The starting design was a 69-residue minibinder of three helices, modelled against a CdiI immunity protein domain-containing protein from Acinetobacter.

Target sequence: MTNILQMIIHFFKRLFGSRQSTVSNEELPEINLAFADLANMLTHEKNNPVPNLEFFHSLNMDYSLGSIQHIDEYLLSIREDDLETESKIIPIVLRTAAYVGESIRKNDQSKKWYWIDFETAKQQKPDFLNGIDHSLEYAAILTDGNMMSFPLNKVLKFLKNGEEDSLYSFAYFILNYDESKVENQV

Starting binder: MRRRRRRKILRLARQLDRIIDDVVPLRTEGAAEAFYEVMVLLFRDQGVEVDDEVRRLLRELREKFRRRL

A model of the two together, with the target as the first chain:
């Protein structure tokens, strides 16, 4: 478990090349490509699948907000099998969180969402992230430049707590949150 | 009827209370009101009428969010 977690964190570090001050990279952020792949792997990876891949077989996993209800249902179903969930925790968390975040990215017409790494997020909001470990929960952050969200942490919270940490309500909130539409009464 | 509605209200409120710690606005101007409006939308999305009882609960959650900002 711990070695797999460190390998994933190390993978992210190698994928993005730098931990600091690599601001001159003029290519698209590699983390966004990685998370698009992880989201697709949720339902399509057959050589190293998530537990109960067939759960998605008859469902329309089309990156819609409605399809995120199936993520909630899936996570509930695998919470009941602690042994299988423990052995596959990394692919479960990465692929379900990626699916949720990519669904937000594909559906939001008013805001442009993108993934950033922990160090970039810490530079943008140090008072929140100071003292937080660079870990799976915070390895990747979904942001639109005005708000940060933590889909990896949210999936881990769902696995721990259940439906009160719904991914559907989380995605609904992010898609509908808009400070620019809240005006003072004139 | 009232008891099923109350259970659903409490479930949605708990979900929203959990979200308070899952998002971080980079700017705080208007954030609490934006949170309130989204909470109203979520209740309607889930088929729960936003009456005075619900509005009082959502205002409490808004103030909790405001204090976190």
């Amino acid at each position: 478990m711990t070695n797999i977690l460190q390998m994933i964190i190390h993978f992210f570090k190698r994928l993005f090349g730098s931990r600091q001050s690599t601001v001159s990279n003029e290519e698209l952020p590699e983390i966004n490509l990685a998370f698009a792949d992880l989201a697709n792997m949720l339902t399509h990876e057959k050589n190293n699948p998530v537990p109960n891949l067939e759960f998605f077989h008859s469902l329309n996993m089309d990156y819609s907000l409605g399809s995120i209800q199936h993520i909630d249902e899936y996570l509930l179903s695998i919470r009941e099998d602690d042994l299988e969930t423990e052995s596959k925790i990394i692919p479960i968390v990465l692929r379900t969180a990626a699916y949720v975040g990519e669904s937000i990215r594909k559906n939001d017409q008013s805001k442009k969402w993108y993934w950033i790494d922990f160090e970039t997020a810490k530079q943008q909001k140090p008072d929140f992230l100071n003292g937080i470990d660079h870990s799976l929960e915070y390895a990747a952050i979904l942001t639109d430049g005005n708000m940060m969200s933590f889909p990896l942490n949210k999936v881990l919270k769902f696995l721990k707590n259940g439906e009160e940490d719904s991914l559907y309500s989380f995605a609904y909130f992010i898609l509908n949150y808009d400070e620019s539409k809240v005006e003072n009464q004139v | 009827m009232r008891r099923r509605r109350r259970r659903k209200i409490l479930r949605l409120a708990r979900q929203l209370d959990r979200i308070i710690d899952d998002v971080v606005p980079l700017r705080t101007e208007g954030a609490a009101e934006a949170f309130y409006e989204v909470m109203v939308l979520l209740f309607r999305d889930q088929g729960v009428e936003v009456d005075d009882e619900v509005r009082r609960l959502l205002r409490e959650l808004r103030e909790k969010f405001r204090r976190r900002l």

All structures and outcomes described here were computed, and none was measured in an experiment. Residues numbered 125 and above belong to the target, and lower numbers to the binder.

The binder's helix 1 lay along a charged patch that included Lys154, Lys157, Glu164 and Asp165. The following loop made backbone hydrogen bonds with Asn146 and Met148, and helix 2 covered the target's aromatic Tyr172, Phe173 and Tyr177. Helix 3 contributed little. This design was the first lead, and each variant was built on the lead of the moment.

## Variant 1: R18S + L41K

Arg18 in helix 1 formed salt bridges with the target's Glu164 and Asp165, while Leu41 in helix 2 rested against Tyr172 and Asn176. R18S + L41K versus the starting design: stronger predicted binding. Ser18 hydrogen-bonded to Lys154, Lys157 and Asp165, and Lys41 stayed beside Asn176. A small, neutral hydroxyl may suit this patch of mixed charges better than arginine, although the two changes were not tested separately. This variant became the current lead.

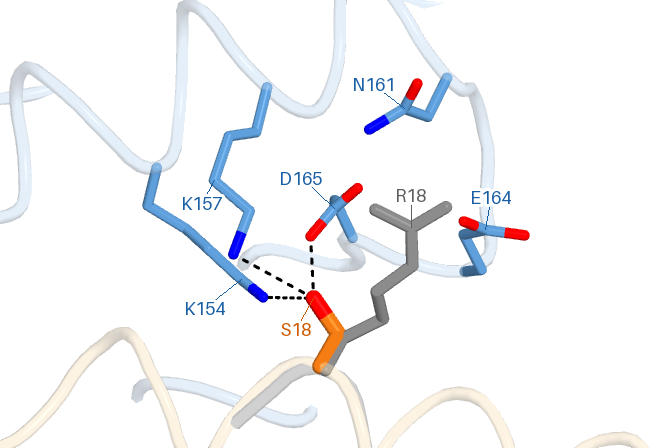
R18S near the target's Lys154, Lys157, Glu164 and Asp165, with the old side chain in gray, the new one in orange and target residues in blue. Throughout, dashed lines are the polar contacts of just the one model drawn; some don't hold up in repeat predictions, and the text doesn't count them.

## Variant 2: S18R + V24S + L26E

Ser18 bonded to the charged patch. In the loop, Val24 touched the target's Lys125, Phe128 and Phe150, and Leu26 touched Lys125, Asn146 and Met148. The variant's predicted affinity fell below that of the current lead. Arg18 regained its salt bridge with Asp165 but sat near the like-charged Lys157. Ser24 lost Phe150, and Glu26 kept only a contact with Asn146. Trading serine's hydrogen bonds for possible repulsion was a plausible cost, though the loop may also have contributed.

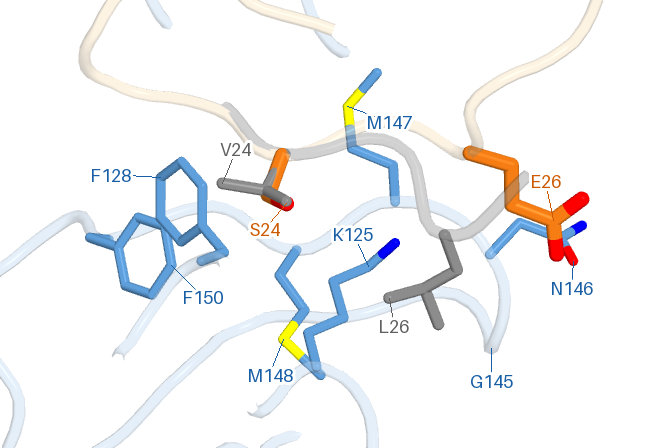
V24S and L26E beside the target's Lys125, Phe128, Asn146, Met148 and Phe150.

## Variant 3: G30K + A34W + R68Y

In helix 2, Gly30 grazed the target's Glu179 and Val182, and Ala34 sat against Tyr177 and Glu179. Arg68 in helix 3 brushed Phe128. Together, these changes sharply lowered predicted affinity. Lys30 reached Val182, Trp34 spread across Tyr177, Asp178, Glu179 and Val182, and Tyr68 made no lasting contact. Glu33 lost Val182. Tryptophan may have been too bulky for a spot that alanine fitted closely.

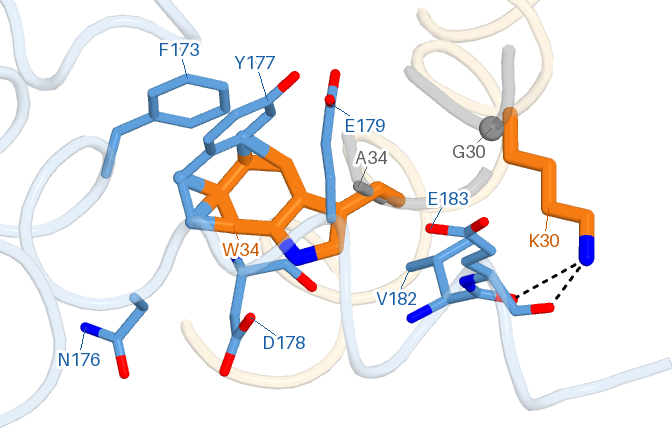
A34W and G30K near the target's Tyr177, Asp178, Glu179 and Val182.

## Variant 4: S18D + K41A

Ser18 hydrogen-bonded to the target's Lys154, Lys157 and Asp165, and Lys41 lay against Asn176. When modelled, S18D + K41A appeared to impair binding severely. Asp18 kept a backbone bond to Lys157 but placed a negative charge beside Glu164 and Asp165. Ala41 touched Tyr172 and no longer reached Asn176. Repulsion between carboxylates was a likely cause, perhaps compounded by the shorter side chain at 41.

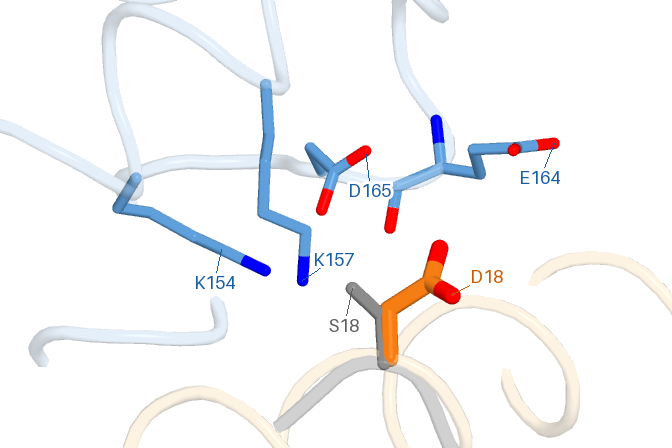
S18D among the target's Lys154, Lys157, Glu164 and Asp165.

## Variant 5: Q15D + D22I + V38Y

In helix 1, Gln15 bonded to the backbone of the target's Glu163, and Asp22 formed salt bridges with Lys154 and Lys157. Val38 in helix 2 nestled against Phe173, Asn176 and Tyr177. Against the current lead, predicted binding was much weaker. Asp15 bonded to Ser169 instead, Tyr38 added Tyr172, and Ile22 gained nonpolar contact but could not pair with the lysines. Ser18 also lost its bonds to Lys157 and Asp165. Disruption of this polar network probably mattered, as might the bulk at 38.

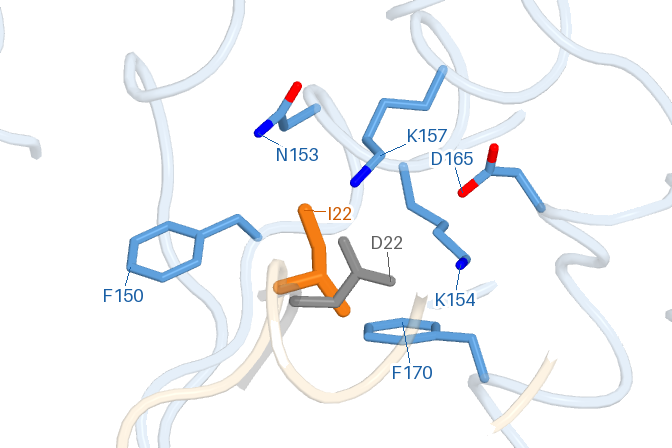
D22I beside the target's Phe150, Asn153, Lys154, Lys157 and Phe170.

## Variant 6: P25S + K41M

Pro25 in the loop made only glancing contacts, including with the target's Met147 and Tyr177, while Lys41 touched Asn176. The variant's affinity was predicted to drop below the lead's. Ser25 hydrogen-bonded to Glu179, and Met41 contacted Tyr172 and Asn176 much as the original leucine had. Nearby, Leu26 lost Met148. Serine may have loosened the loop without covering the nonpolar surface beside it, but the loss of lysine could also have been responsible.

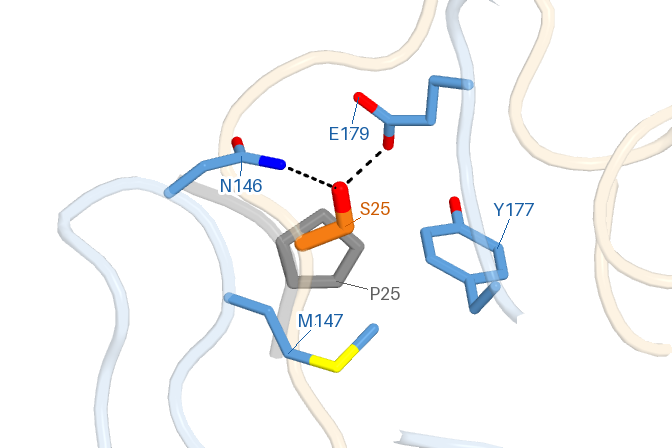
P25S near the target's Asn146, Met147, Tyr177 and Glu179.

## Variant 7: I19M + A31W + A34Y

Ile19 in helix 1 rested on the target's Ser169, Phe170 and Phe173. In helix 2, Ala31 skimmed Tyr177 and Glu179, and Ala34 sat firmly against both. The effect of these changes was a large fall in computed affinity. Met19 kept the same partners, Trp31 reached Met147, Phe173 and Tyr177, and Tyr34 bonded to the target backbone. However, Ser18 lost Lys154 and Glu33 lost Val182. As in variant 3, large rings may have disturbed the seating of helix 2.

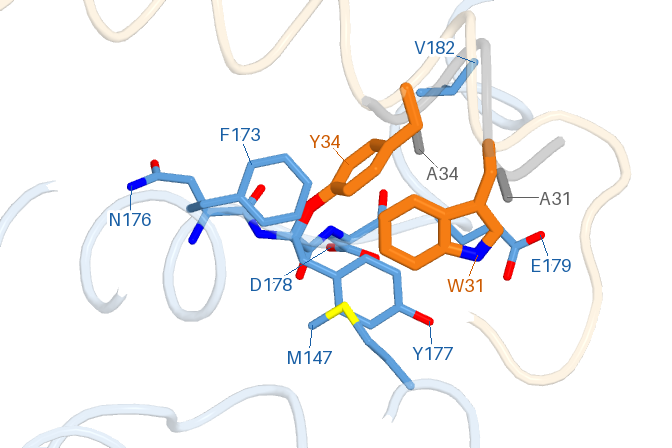
A34Y and A31W near the target's Met147, Phe173, Tyr177 and Asp178.

## Variant 8: P25V + F35Y + E37R

Pro25 lightly touched the target's Met147 and Tyr177. In helix 2, Phe35 contacted Phe173, and Glu37 sat near the like-charged Glu183. In the model, this combination seemed to leave binding about the same. Val25 settled against Met147 and Tyr177, Tyr35 preserved the aromatic contact, and Arg37 touched Lys181. Leu26 lost Met148 and Arg27 lost its bond to Asn146, so gains and losses may have cancelled. The lead was retained.

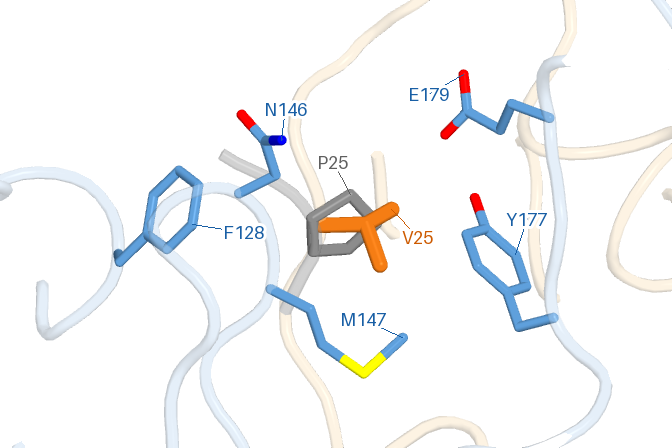
P25V beside the target's Met147 and Tyr177.

## Variant 9: F35R + V38Y

Phe35 and Val38 both met the target's Phe173, and Val38 also touched Asn176 and Tyr177. F35R + V38Y versus the current lead: far weaker predicted binding. Both new residues contacted Phe173, but Tyr38 lost valine's other partners, and Ala34 lost Glu179. A charge against this aromatic surface was probably unfavorable. Tyrosine at 38 had now accompanied a large drop for the second time, suggesting limited room, though it was never tested alone.

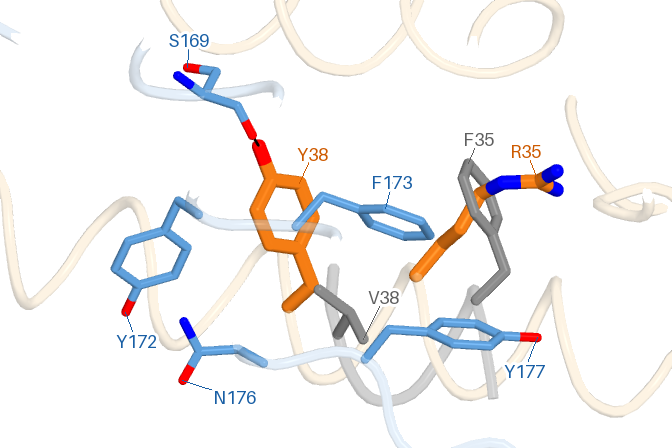
V38Y and F35R near the target's Phe173, Asn176 and Tyr177.

## Variant 10: R11L + V24K + P25V

Arg11 in helix 1 had no persistent target contact. Val24 touched Lys125, Phe128 and Phe150, and Pro25 grazed Met147 and Tyr177. The variant's predicted affinity rose above the lead's. Leu11 contacted Glu163, Lys24 kept both phenylalanines and the backbone bond to Met148, and Val25 lay against Met147 and Tyr177. Val23 also gained Ile174, and Thr28 bonded to Glu179. A better-seated loop may have helped, but P25V had brought no net gain in variant 8, so no single change could be credited. This variant became the current lead.

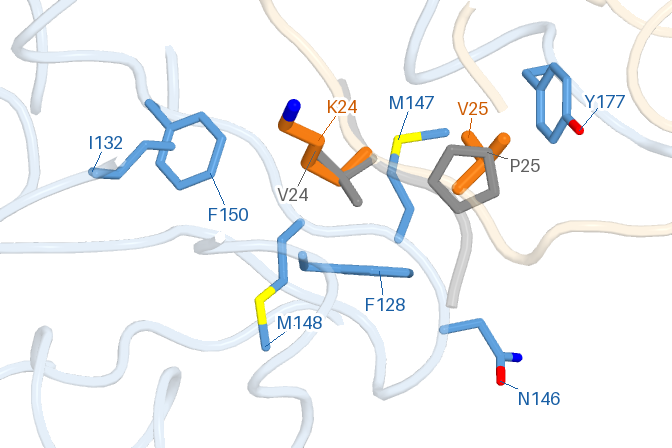
V24K and P25V near the target's Phe128, Met147, Met148, Phe150 and Tyr177.

## Variant 11: K24F + E33R + D45N

Lys24 lay across the target's Phe128 and Phe150. In helix 2, Glu33 touched Val182 and Gln185, and Asp45 hydrogen-bonded to Tyr172. These changes kept predicted affinity essentially unchanged. Phe24 added contacts with Ile132 and Met148, Arg33 retained Val182, and Asn45 bonded to Tyr168 instead. Val23 lost Ile174 and Val25 lost Tyr177, which may have offset the extra nonpolar contact. The lead stood.

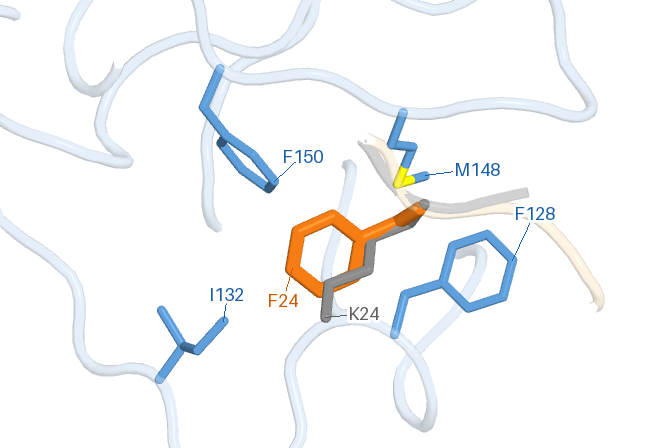
K24F among the target's Phe128, Ile132, Met148 and Phe150.

## Variant 12: V25G + A31V

Val25 covered the target's Met147 and Tyr177, while Ala31 only skimmed Tyr177 and Glu179. Modelling V25G + A31V pointed to greatly impaired binding. Gly25 made just faint contacts, and Val31 pressed against Tyr177. Leu26 left Asn146 for Met147, Phe173 and Tyr177, and Thr28 lost Glu179. The loop apparently rearranged around the space valine had vacated, though crowding at 31 may have added to the cost.

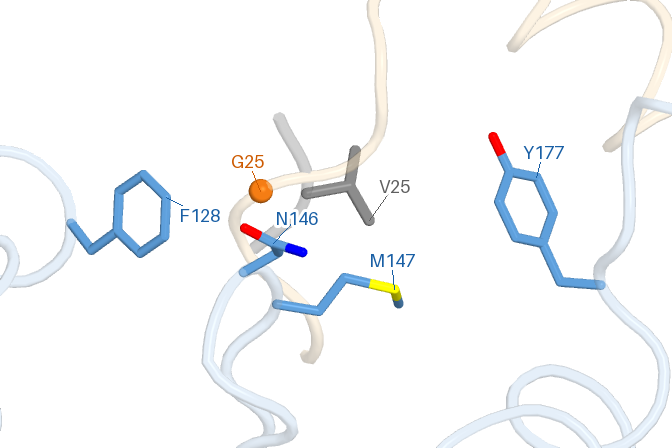
V25G near the target's Phe128, Asn146, Met147 and Tyr177.

## Variant 13: L26E + E37Q + R59A

Leu26 touched the target's Asn146, Glu37 brushed Glu183 and Gln185, and Arg59 in helix 3 had no lasting contact. Compared with the current lead, predicted binding was roughly equivalent. Glu26 grazed Phe128, Gln37 grazed Val182, and Ala59 stayed clear of the target. All three positions seemed peripheral, and the lead was kept.

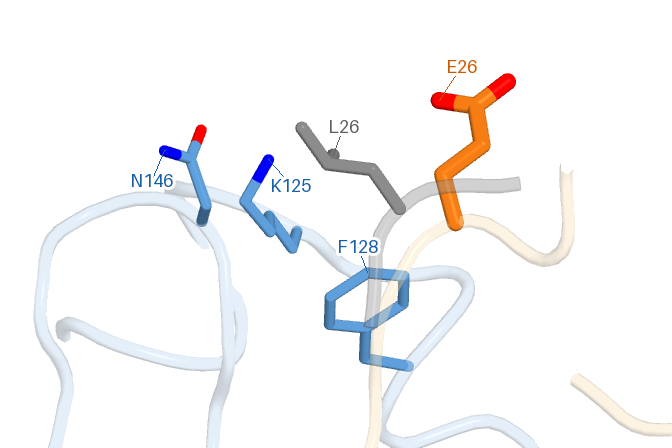
L26E near the target's Lys125, Phe128 and Asn146.

## Variant 14: L26S + L42Q

Leu26 contacted the target's Asn146, and Leu42 in helix 2 leaned on Tyr172. The variant's computed affinity stayed about level with the lead's. Ser26 made only slight contacts, while Gln42 kept Tyr172 and added a hydrogen bond to Ser169. Glutamine's length probably let it stand in for leucine at this partly polar spot. The lead did not change.

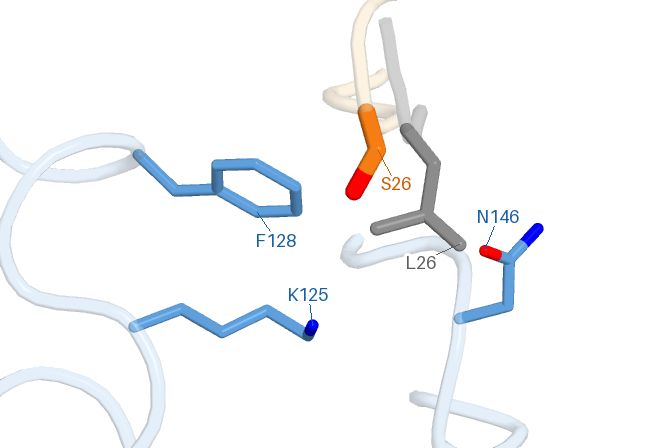
L26S near the target's Lys125, Phe128 and Asn146.

## Variant 15: K24A + L26P + E37Q

Lys24 touched the target's Phe128 and Phe150 and shared a backbone bond with Met148. Leu26 met Asn146, and Glu37 lay at the interface rim. These changes left predicted affinity much as it was. Ala24 lost Phe150 but retained Phe128 and the backbone bond, Pro26 touched Phe128 and Asn146, and Gln37 remained marginal. The backbone at 24 seemed to matter more than its side chain. The lead again stood.

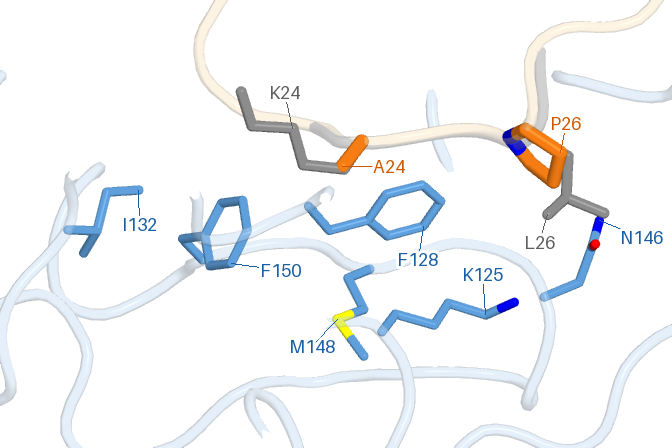
K24A and L26P beside the target's Phe128, Asn146, Met148 and Phe150.

## Variant 16: K24A + L26E

Lys24 again started against the target's Phe128 and Phe150, and Leu26 against Asn146. As modelled, K24A + L26E appeared to leave binding largely unaffected. Ala24 preserved the backbone bond to Met148, and Glu26 formed a salt bridge with Lys125, which may have been too exposed to add much. Tolerance at both positions hinted that S18R drove the loss in variant 2, although that variant had serine at 24 and a different parent. The lead was retained.

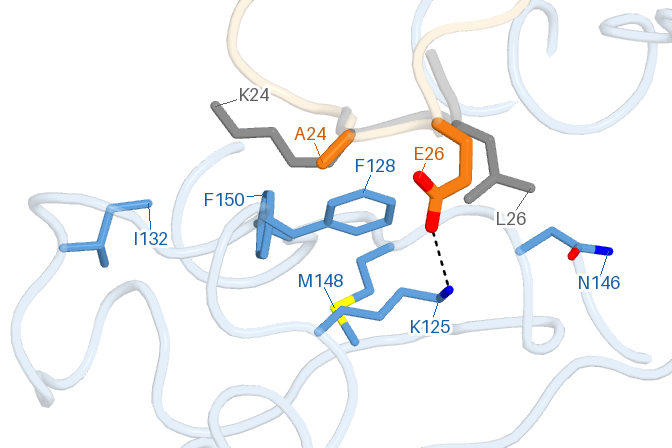
K24A and L26E beside the target's Lys125, Phe128, Met148 and Phe150.

## The best design and what the target favors

Variant 10 was the best design overall, carrying R11L + R18S + V24K + P25V + L41K. It was predicted to bind more strongly than the starting design, with a confidently modelled interface.

Final binder: MRRRRRRKILLLARQLDSIIDDVKVLRTEGAAEAFYEVMVKLFRDQGVEVDDEVRRLLRELREKFRRRL

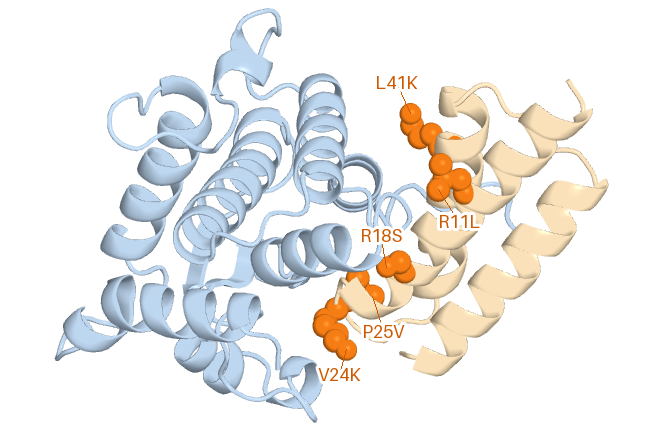
The whole final complex, with the target in pale blue, the binder in pale orange and the side chains that differ from the start as orange spheres.

Because changes always came in groups, the preferences at single positions remained inferences. Along helix 1, the predictions favored a polar network: Gln15 reaching the target's Glu163 backbone, a small neutral hydrogen-bonding residue at 18, and Asp22 pairing with Lys154 and Lys157. Leu11 and Lys41 were worth keeping, though their individual contributions were unresolved.

The nonpolar center was carried by the binder's Ile19, Val23, Val25, Phe35 and Val38, against the target's Met147, Phe170, Phe173 and Tyr177. The predictions favored valine at 25, an aromatic ring at 35, compact side chains at 31, 34 and 38, and an intact backbone bond between residue 24 and Met148. The side chains at 24, 26 and 37 could vary widely in the final lead, and glutamine at 42 and asparagine at 45 were tolerated beside Tyr172.

The predictions argued against either charge at 18, loss of the acid at 22, glycine or serine at 25, arginine at 35, and larger residues at 31, 34 or 38, even where that bulk made new contacts.